Target: shikimate kinase from Flavobacteriaceae.

Target sequence: MKIFLCGYMGSGKSVVAKRLAEKLKFPLIDIDDQIALIEHKSIPEIFKSRGELFFRKRENQVLQDVLEDPASLLISLGGGTPCYANNLEMILNGKDSVLIYLKASVGFLTNRLASEKDTRPLISHLKSDEDLEDFIRKHLFERSYYYNQAHWKIPVEGKDIDSIVDEIIENLK

Starting nanobody, numbered sequentially: QLQLVESGGGLVQAGGSMRLSCAASRNDYILDMGWHRQAPGKQRELVAKIFLKLTNYADSVKGRFTISRDNTKNTVYLQMNSLKVEDTAVYYCAARNTNIKKTYWGQGTQVTVSS

In silico complex, binder last:
Amino acid sequence: MKIFLCGYMGSGKSVVAKRLAEKLKFPLIDIDDQIALIEHKSIPEIFKSRGELFFRKRENQVLQDVLEDPASLLISLGGGTPCYANNLEMILNGKDSVLIYLKASVGFLTNRLASEKDTRPLISHLKSDEDLEDFIRKHLFERSYYYNQAHWKIPVEGKDIDSIVDEIIENLK
Amino acid sequence: QLQLVESGGGLVQAGGSMRLSCAASRNDYILDMGWHRQAPGKQRELVAKIFLKLTNYADSVKGRFTISRDNTKNTVYLQMNSLKVEDTAVYYCAARNTNIKKTYWGQGTQVTVSS
């Protein structure tokens, strides 16, 4: 069984993924971290030295290998992963594969990310909360076409992590 | 605790071949394995990594070294061909627990390439 999590930055995807992997006893793959590990470079270094096309090809290859592996795996996708190449199609059509979208509003994401923006390269240059909200609104709008194709969409606002994880486990069977 | 045991090191002539093995005592959450090396007076450097079927090699060993993994034996291999004197080092096996993001290291095995 393959379980894929997608969601915009600030949705709590990483914390949900960690807790879910603990309960299911699945190996957890963070796809961005995995690409950085195999390339022995940070994501910014990969983009600078090899370019975005190289990163996206590696991302696609990791997804292929994960889907072909017989083990049960939990995969935390990068925010852009569903949006490139045939990645979304491979995940949606994969044998015993489920894609779960952790959904949050622009307002919720803006509030969460305002306290974290210095650690996130895509938004670290945005200085006002208004600029941050405008960026998130546009960026999430572009990505939501892909995220909304997930097999399951789970609103995360107003729920603690264990409630989200229990909802996922219940829907798995 | 995860334990990594390297074997297969020793003395070899330049141009020769050698195969290193590393057995992991467990495979729980171990998807990443690899080899690093440290020559006298130098820093430890990556030699090769494997994640599932994906591999990456240091430029200095590309085309000469091959990493492979046997999941049924929890074992990673390094096939070293066309060995050079500059390949002389202690070779360390590495394995990473993906869930706690912790890397484990073996004790190392000496590879000496003579001219």

All structures and changes in binding reported here were predicted, not measured.

## Mutant 1

Tyr29Ala/Asp32Glu versus the parent, initially the starting nanobody: a large predicted advantage to the parent. In the binder's CDR1, Tyr29 had rested against target Lys25, Phe26 and Pro27, while Asp32 hydrogen-bonded to target Gln34. Alanine removed the ring and glutamate lengthened the acid, but the mutant could not be placed reliably, leaving the cause open.

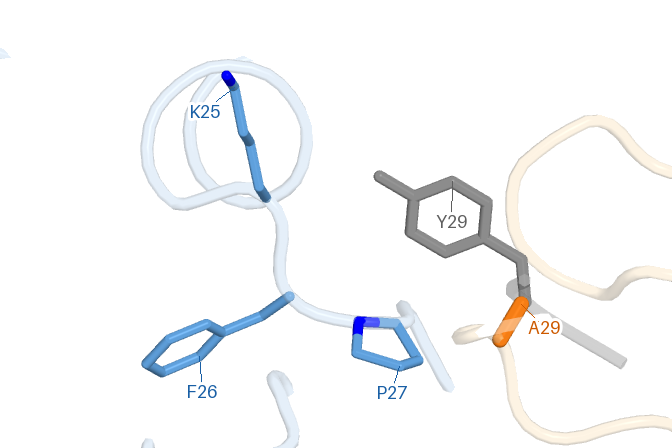
Tyr29Ala beside target Lys25, Phe26 and Pro27, with the old side chain gray, the new one orange and target residues blue. Only one of the repeated predictions is pictured each time, with dashes for its possible hydrogen bonds; only those that persist from model to model count as bonds in the text.

## Mutant 2

For Leu31Trp/Thr55Leu, predicted binding deteriorated sharply relative to the parent. Leu31 in CDR1 had contacted target Pro27 and Ile29, whereas Thr55 in CDR2 only grazed target Ile38. No dependable complex emerged. Tryptophan may have been too bulky for the leucine's site.

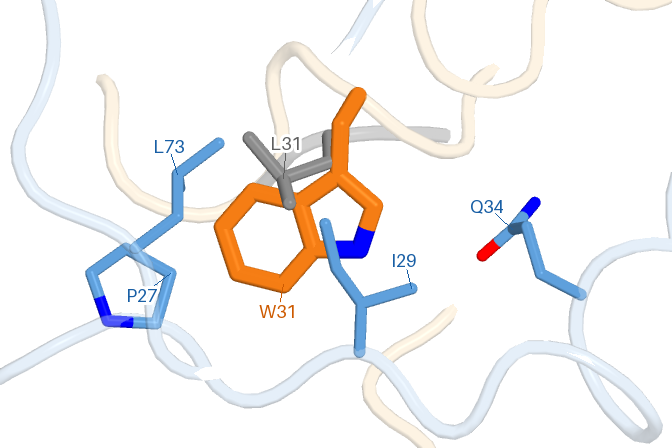
Leu31Trp overlaid on the parent's pose, with target Pro27, Ile29, Gln34 and Leu73.

## Mutant 3

After Tyr29Phe/Leu31Phe/Phe51Asn, the binder showed a large loss in predicted affinity and no well-defined binding mode. Its Leu31 and CDR2 residue Phe51 had shared target Ile29, with Phe51 also reaching Gln34. Enlarging one and making the other polar could have spoiled this hydrophobic patch, although Tyr29 also lost its hydroxyl.

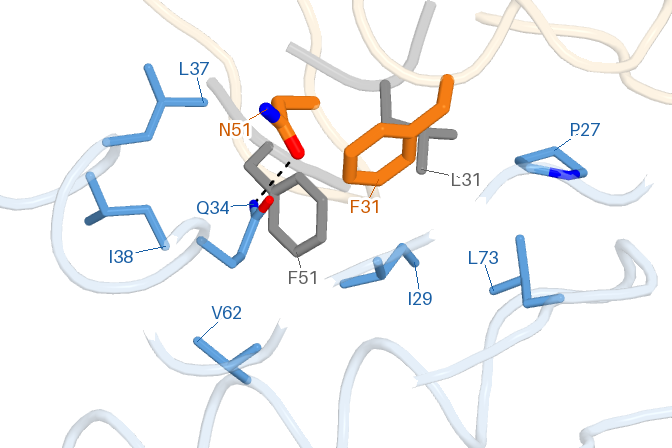
Phe51Asn and Leu31Phe among target residues including Pro27, Ile29, Gln34 and Ile38.

## Mutant 4

With Phe51Thr/Leu52Lys in place, modelled binding was far weaker than the parent's. Leu52 in CDR2 had lain against target Asp65 and Val66. Lysine might seem suited to that acidic neighbourhood, but both mutations reduced hydrophobicity where the parent made contact. The mutant's position was too uncertain to show any new salt bridge.

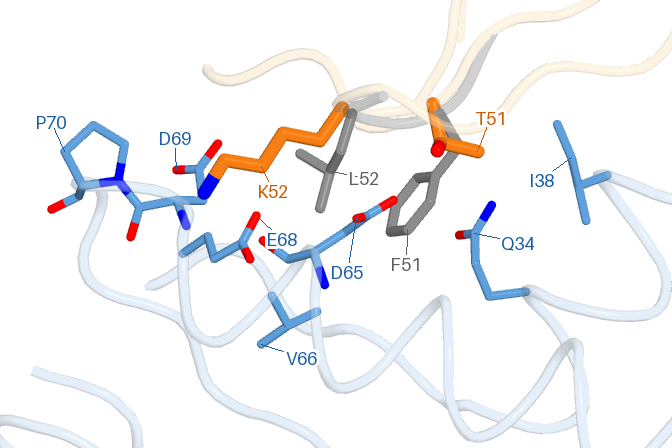
Phe51Thr/Leu52Lys overlaid on the parent's pose, near target Gln34, Ile38, Asp65 and Val66.

## Mutant 5

Tyr29Trp/Phe51Asn versus the parent: the prediction heavily favored the parent. The mutant had no trustworthy placement. Losing the binder's ring against target Ile29 and Gln34 was again a plausible cause, though a bigger ring beside target Lys25 to Pro27 could have contributed.

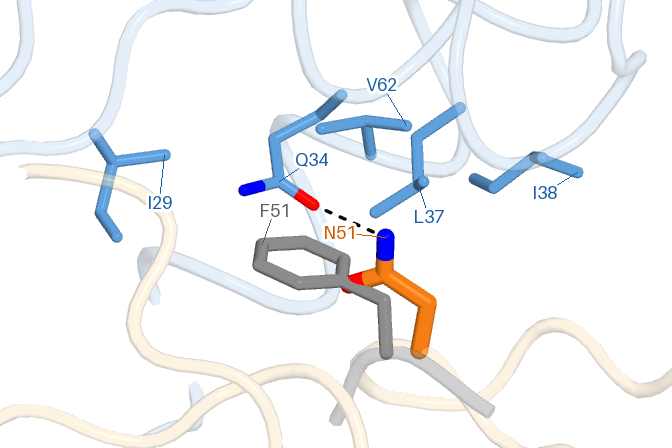
Phe51Asn with target Ile29, Gln34, Leu37, Ile38 and Val62.

## Mutant 6

For Arg96Tyr/Thr98Asn, predicted binding improved, and this mutant became the parent. In CDR3, Tyr96 kept arginine's contact with target Leu37, perhaps offering it a better nonpolar surface. Thr98 had touched target Pro27 and hydrogen-bonded to the Leu28 backbone; the Asn98 amide bonded to target Gln34 instead. Binder Leu52 also gained contact with target Asp69. Neither mutation could be credited alone.

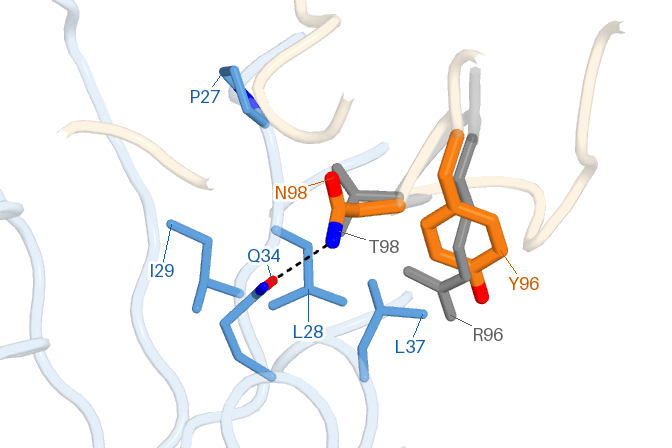
Arg96Tyr/Thr98Asn with target Pro27, Leu28, Ile29, Gln34 and Leu37.

## Mutant 7

After Leu31Phe/Lys53Arg, computed affinity fell far below the new parent's, with no reliable complex. Binder Leu31 had contacted target Ile29, and Lys53 in CDR2 had lain along target Asp65 and formed a salt bridge with Glu68. Arginine preserved the charge, which suggested a problem of shape at one or both positions.

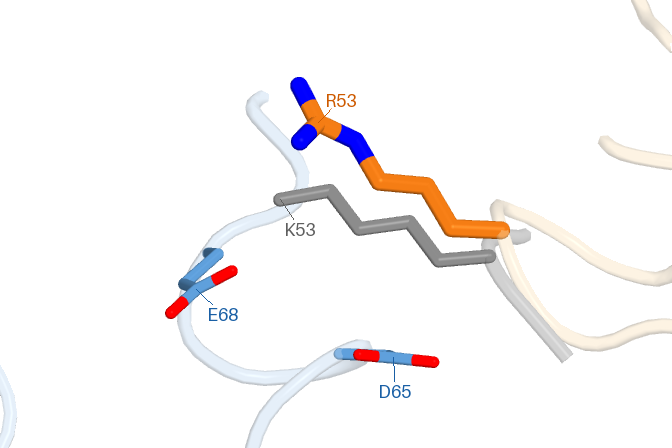
Lys53Arg overlaid on the parent's pose, with target Asp65 and Glu68.

## Mutant 8

With Leu31Tyr/Tyr96Phe in place, predicted binding was much weaker than the parent's. The replaced residues had met target Ile29 and Leu37, respectively; the new contacts could not be established. Phe96 retained a ring, so suspicion fell more on the aromatic at binder position 31, without excluding the lost hydroxyl.

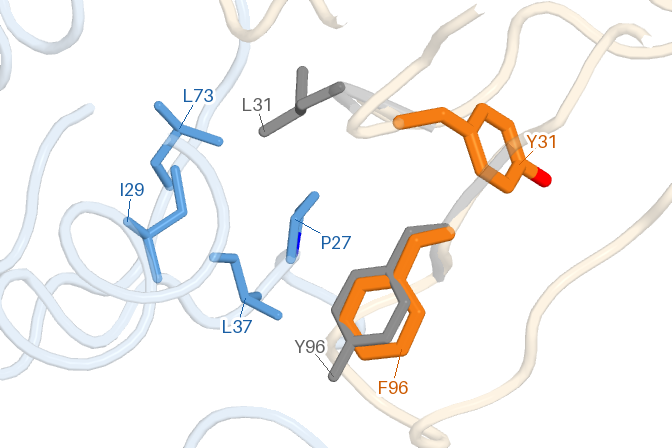
Leu31Tyr/Tyr96Phe with target Pro27, Ile29, Leu37 and Leu73.

## Mutant 9

Leu31Tyr/Leu54Val/Asn99Ile versus the parent: a wide predicted margin for the parent. Asn99 in CDR3 had hydrogen-bonded to the backbone of target Phe26 and Leu28, which an isoleucine side chain cannot do. Valine shortened CDR2 residue Leu54, which had met target Gln61 and Val62, and binder position 31 was again aromatic. Any of these might explain why no convincing complex formed in the model.

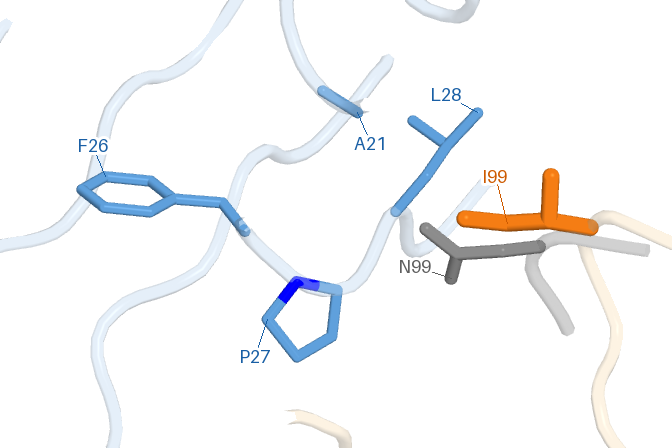
Asn99Ile with target Ala21, Phe26, Pro27 and Leu28.

## Mutant 10

For Asp32Met/Tyr96Arg/Ile100Thr, predicted binding improved greatly, and all three mutations passed into the new parent. Met32 exchanged aspartate's hydrogen bond to target Gln34 for packing against Leu37 and Ile38. The restored Arg96 still touched target Leu37, and CDR3 position 100 had no consistent contact before or after. Matching a nonpolar side chain to a nonpolar helix surface seemed the likeliest explanation, though it was not tested alone.

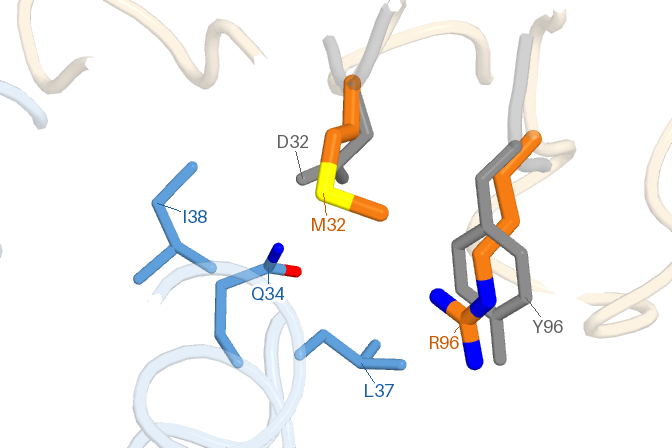
Asp32Met and Tyr96Arg with target Gln34, Leu37 and Ile38.

## Mutant 11

After Tyr29Gly/Met32Glu, the binder showed a steep loss in expected affinity and could not be positioned with confidence. Glycine removed the ring that had covered target Lys25 to Pro27. Glutamate put a charge where methionine had met target Leu37 and Ile38, probably a poor match for them.

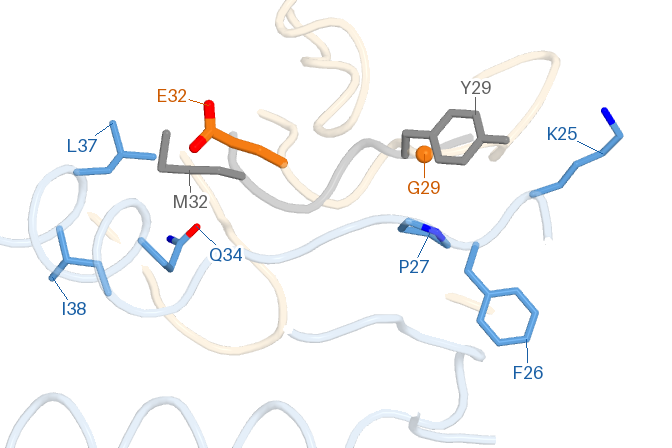
Tyr29Gly/Met32Glu with target Lys25 to Pro27, Gln34, Leu37 and Ile38.

## Mutant 12

With Ile50Phe/Leu54Tyr in place, modelled binding was far weaker than the parent's. In CDR2, Ile50 had brushed target Ile38, and Phe50 made no lasting contact. Tyr54 kept leucine's contact with target Arg58 and reached Ile38, but left Gln61 and Val62. Binder Lys53 and Asn56 also lost their packing against target Asp65 and Ile38, respectively, suggesting that the added bulk displaced the loop.

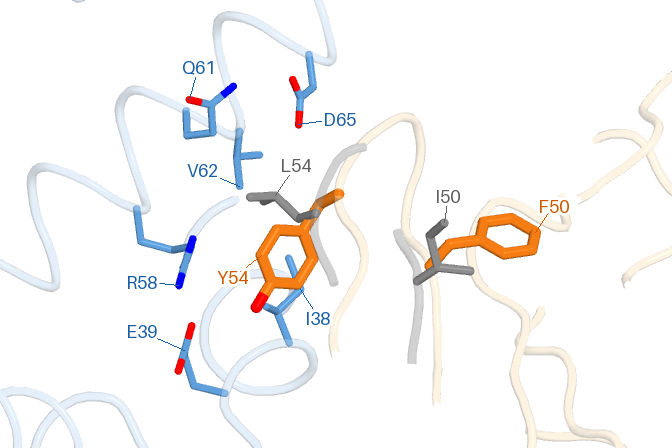
Ile50Phe/Leu54Tyr near target Ile38, Arg58, Gln61, Val62 and Asp65.

## Mutant 13

Tyr29Glu/Met32Lys/Asn98Ser versus the parent: a large computed advantage to the parent. Charges replaced the binder side chains lying against target Lys25 to Pro27 and against Leu37 and Ile38. Serine may also have been too short for the hydrogen bonds that Asn98 made in this parent, to target Gln34 and the Leu28 backbone. No reliable structure was available to check these ideas.

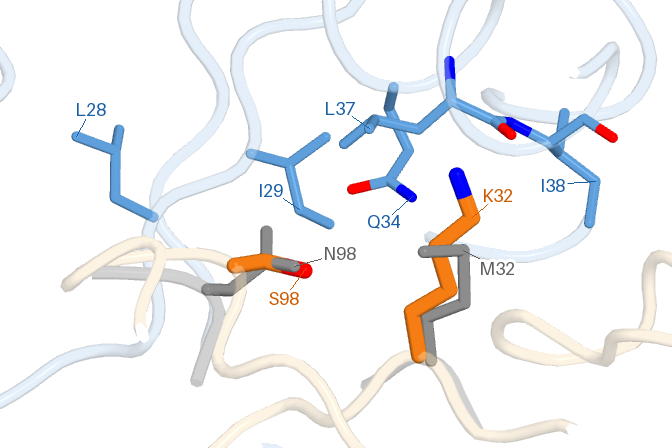
Met32Lys and Asn98Ser overlaid on the parent's pose, near target Leu28, Gln34, Leu37 and Ile38.

## Mutant 14

For Met32Leu/Arg96Tyr, predicted binding improved, and the mutant replaced the parent. Leu32 kept methionine's contact with target Leu37 but not Ile38, which binder Phe51 now reached. Tyr96, like arginine, lay against target Leu37. The hydrophobic cluster may have fitted better overall, but the contacts did not reveal which mutation mattered.

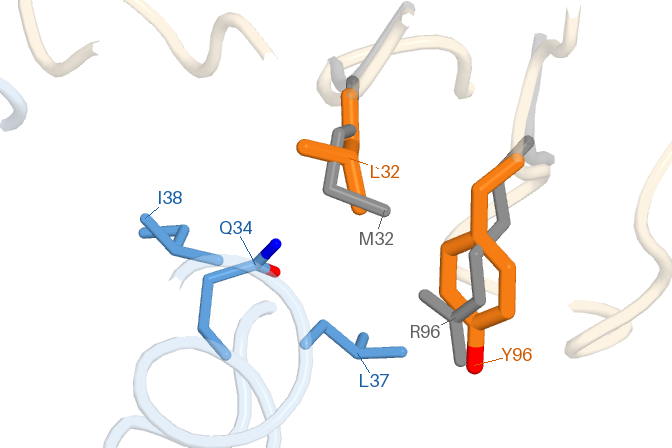
Met32Leu/Arg96Tyr with target Gln34, Leu37 and Ile38.

## Mutant 15

After Tyr29Gly/Tyr96His, the binder showed a loss in predicted affinity relative to the parent. Gly29 only skimmed target Pro27, where tyrosine had spanned Lys25, Phe26 and Pro27. His96 still met target Leu37. The missing CDR1 packing was the more visible cause, although the smaller, more polar histidine might also have cost something.

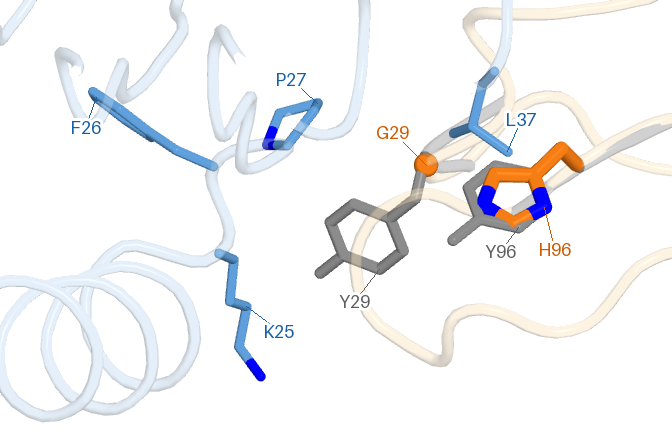
Tyr29Gly/Tyr96His with target Lys25, Phe26, Pro27 and Leu37.

## Mutant 16

With Tyr29Asn/Leu32Glu/Tyr96His in place, predicted binding was much weaker than the parent's. Asn29 barely reached target Phe26 and Pro27, while His96 stayed on target Leu37. Glu32 touched target Leu37 and Ile38 and hydrogen-bonded to Gln34 and the Ile38 backbone, yet these bonds may not have repaid the cost of burying a charge. Binder Leu31, Lys49 and Leu52 also lost packing against target Leu73, His40 and Asp69, respectively.

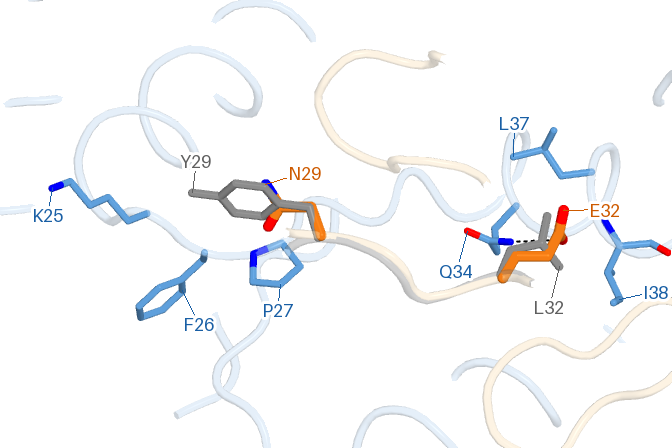
Leu32Glu and Tyr29Asn with target Lys25 to Pro27, Gln34, Leu37 and Ile38.

## Final design

Mutant 14 ranked best, with predicted binding far better than the starting nanobody's. Its net mutations were Asp32Leu/Arg96Tyr/Thr98Asn/Ile100Thr.

Final sequence: QLQLVESGGGLVQAGGSMRLSCAASRNDYILLMGWHRQAPGKQRELVAKIFLKLTNYADSVKGRFTISRDNTKNTVYLQMNSLKVEDTAVYYCAAYNNNTKKTYWGQGTQVTVSS

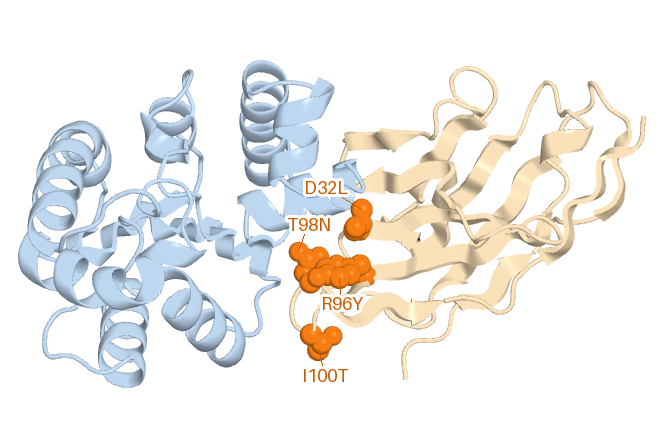
The final complex, with the target pale blue, the binder pale orange and side chains that differ from the start as orange spheres.

## What the predictions favored

Mutations always came in groups, so preferences at single positions remained inferences. The predictions favored hydrophobic cover for target Ile29, Leu37, Ile38 and Val62. The binder supplied it through leucine or methionine at 32, phenylalanine at 51, and leucines at 31 and 54, flanked by Leu52 on target Val66 and Tyr29 across target Lys25 to Pro27. The best design had tyrosine at 96, although arginine also served.

Polar binder residues completed the interface. Asn98 and Asn99 hydrogen-bonded to the target backbone around Leu28, with Asn98 also reaching target Gln34. Lys49 and Asn56 bonded to the backbone of target Leu37 and Ile38, respectively, and Lys53 paired with target Glu68.

The predictions disfavored binders with an aromatic at 31, a charge at 32, a small polar residue at 51, a replacement for Tyr29, or added rings at 50 and 54 together. They favored nonpolar side chains that fitted the target's hydrophobic surface, with the surrounding hydrogen bonds left intact.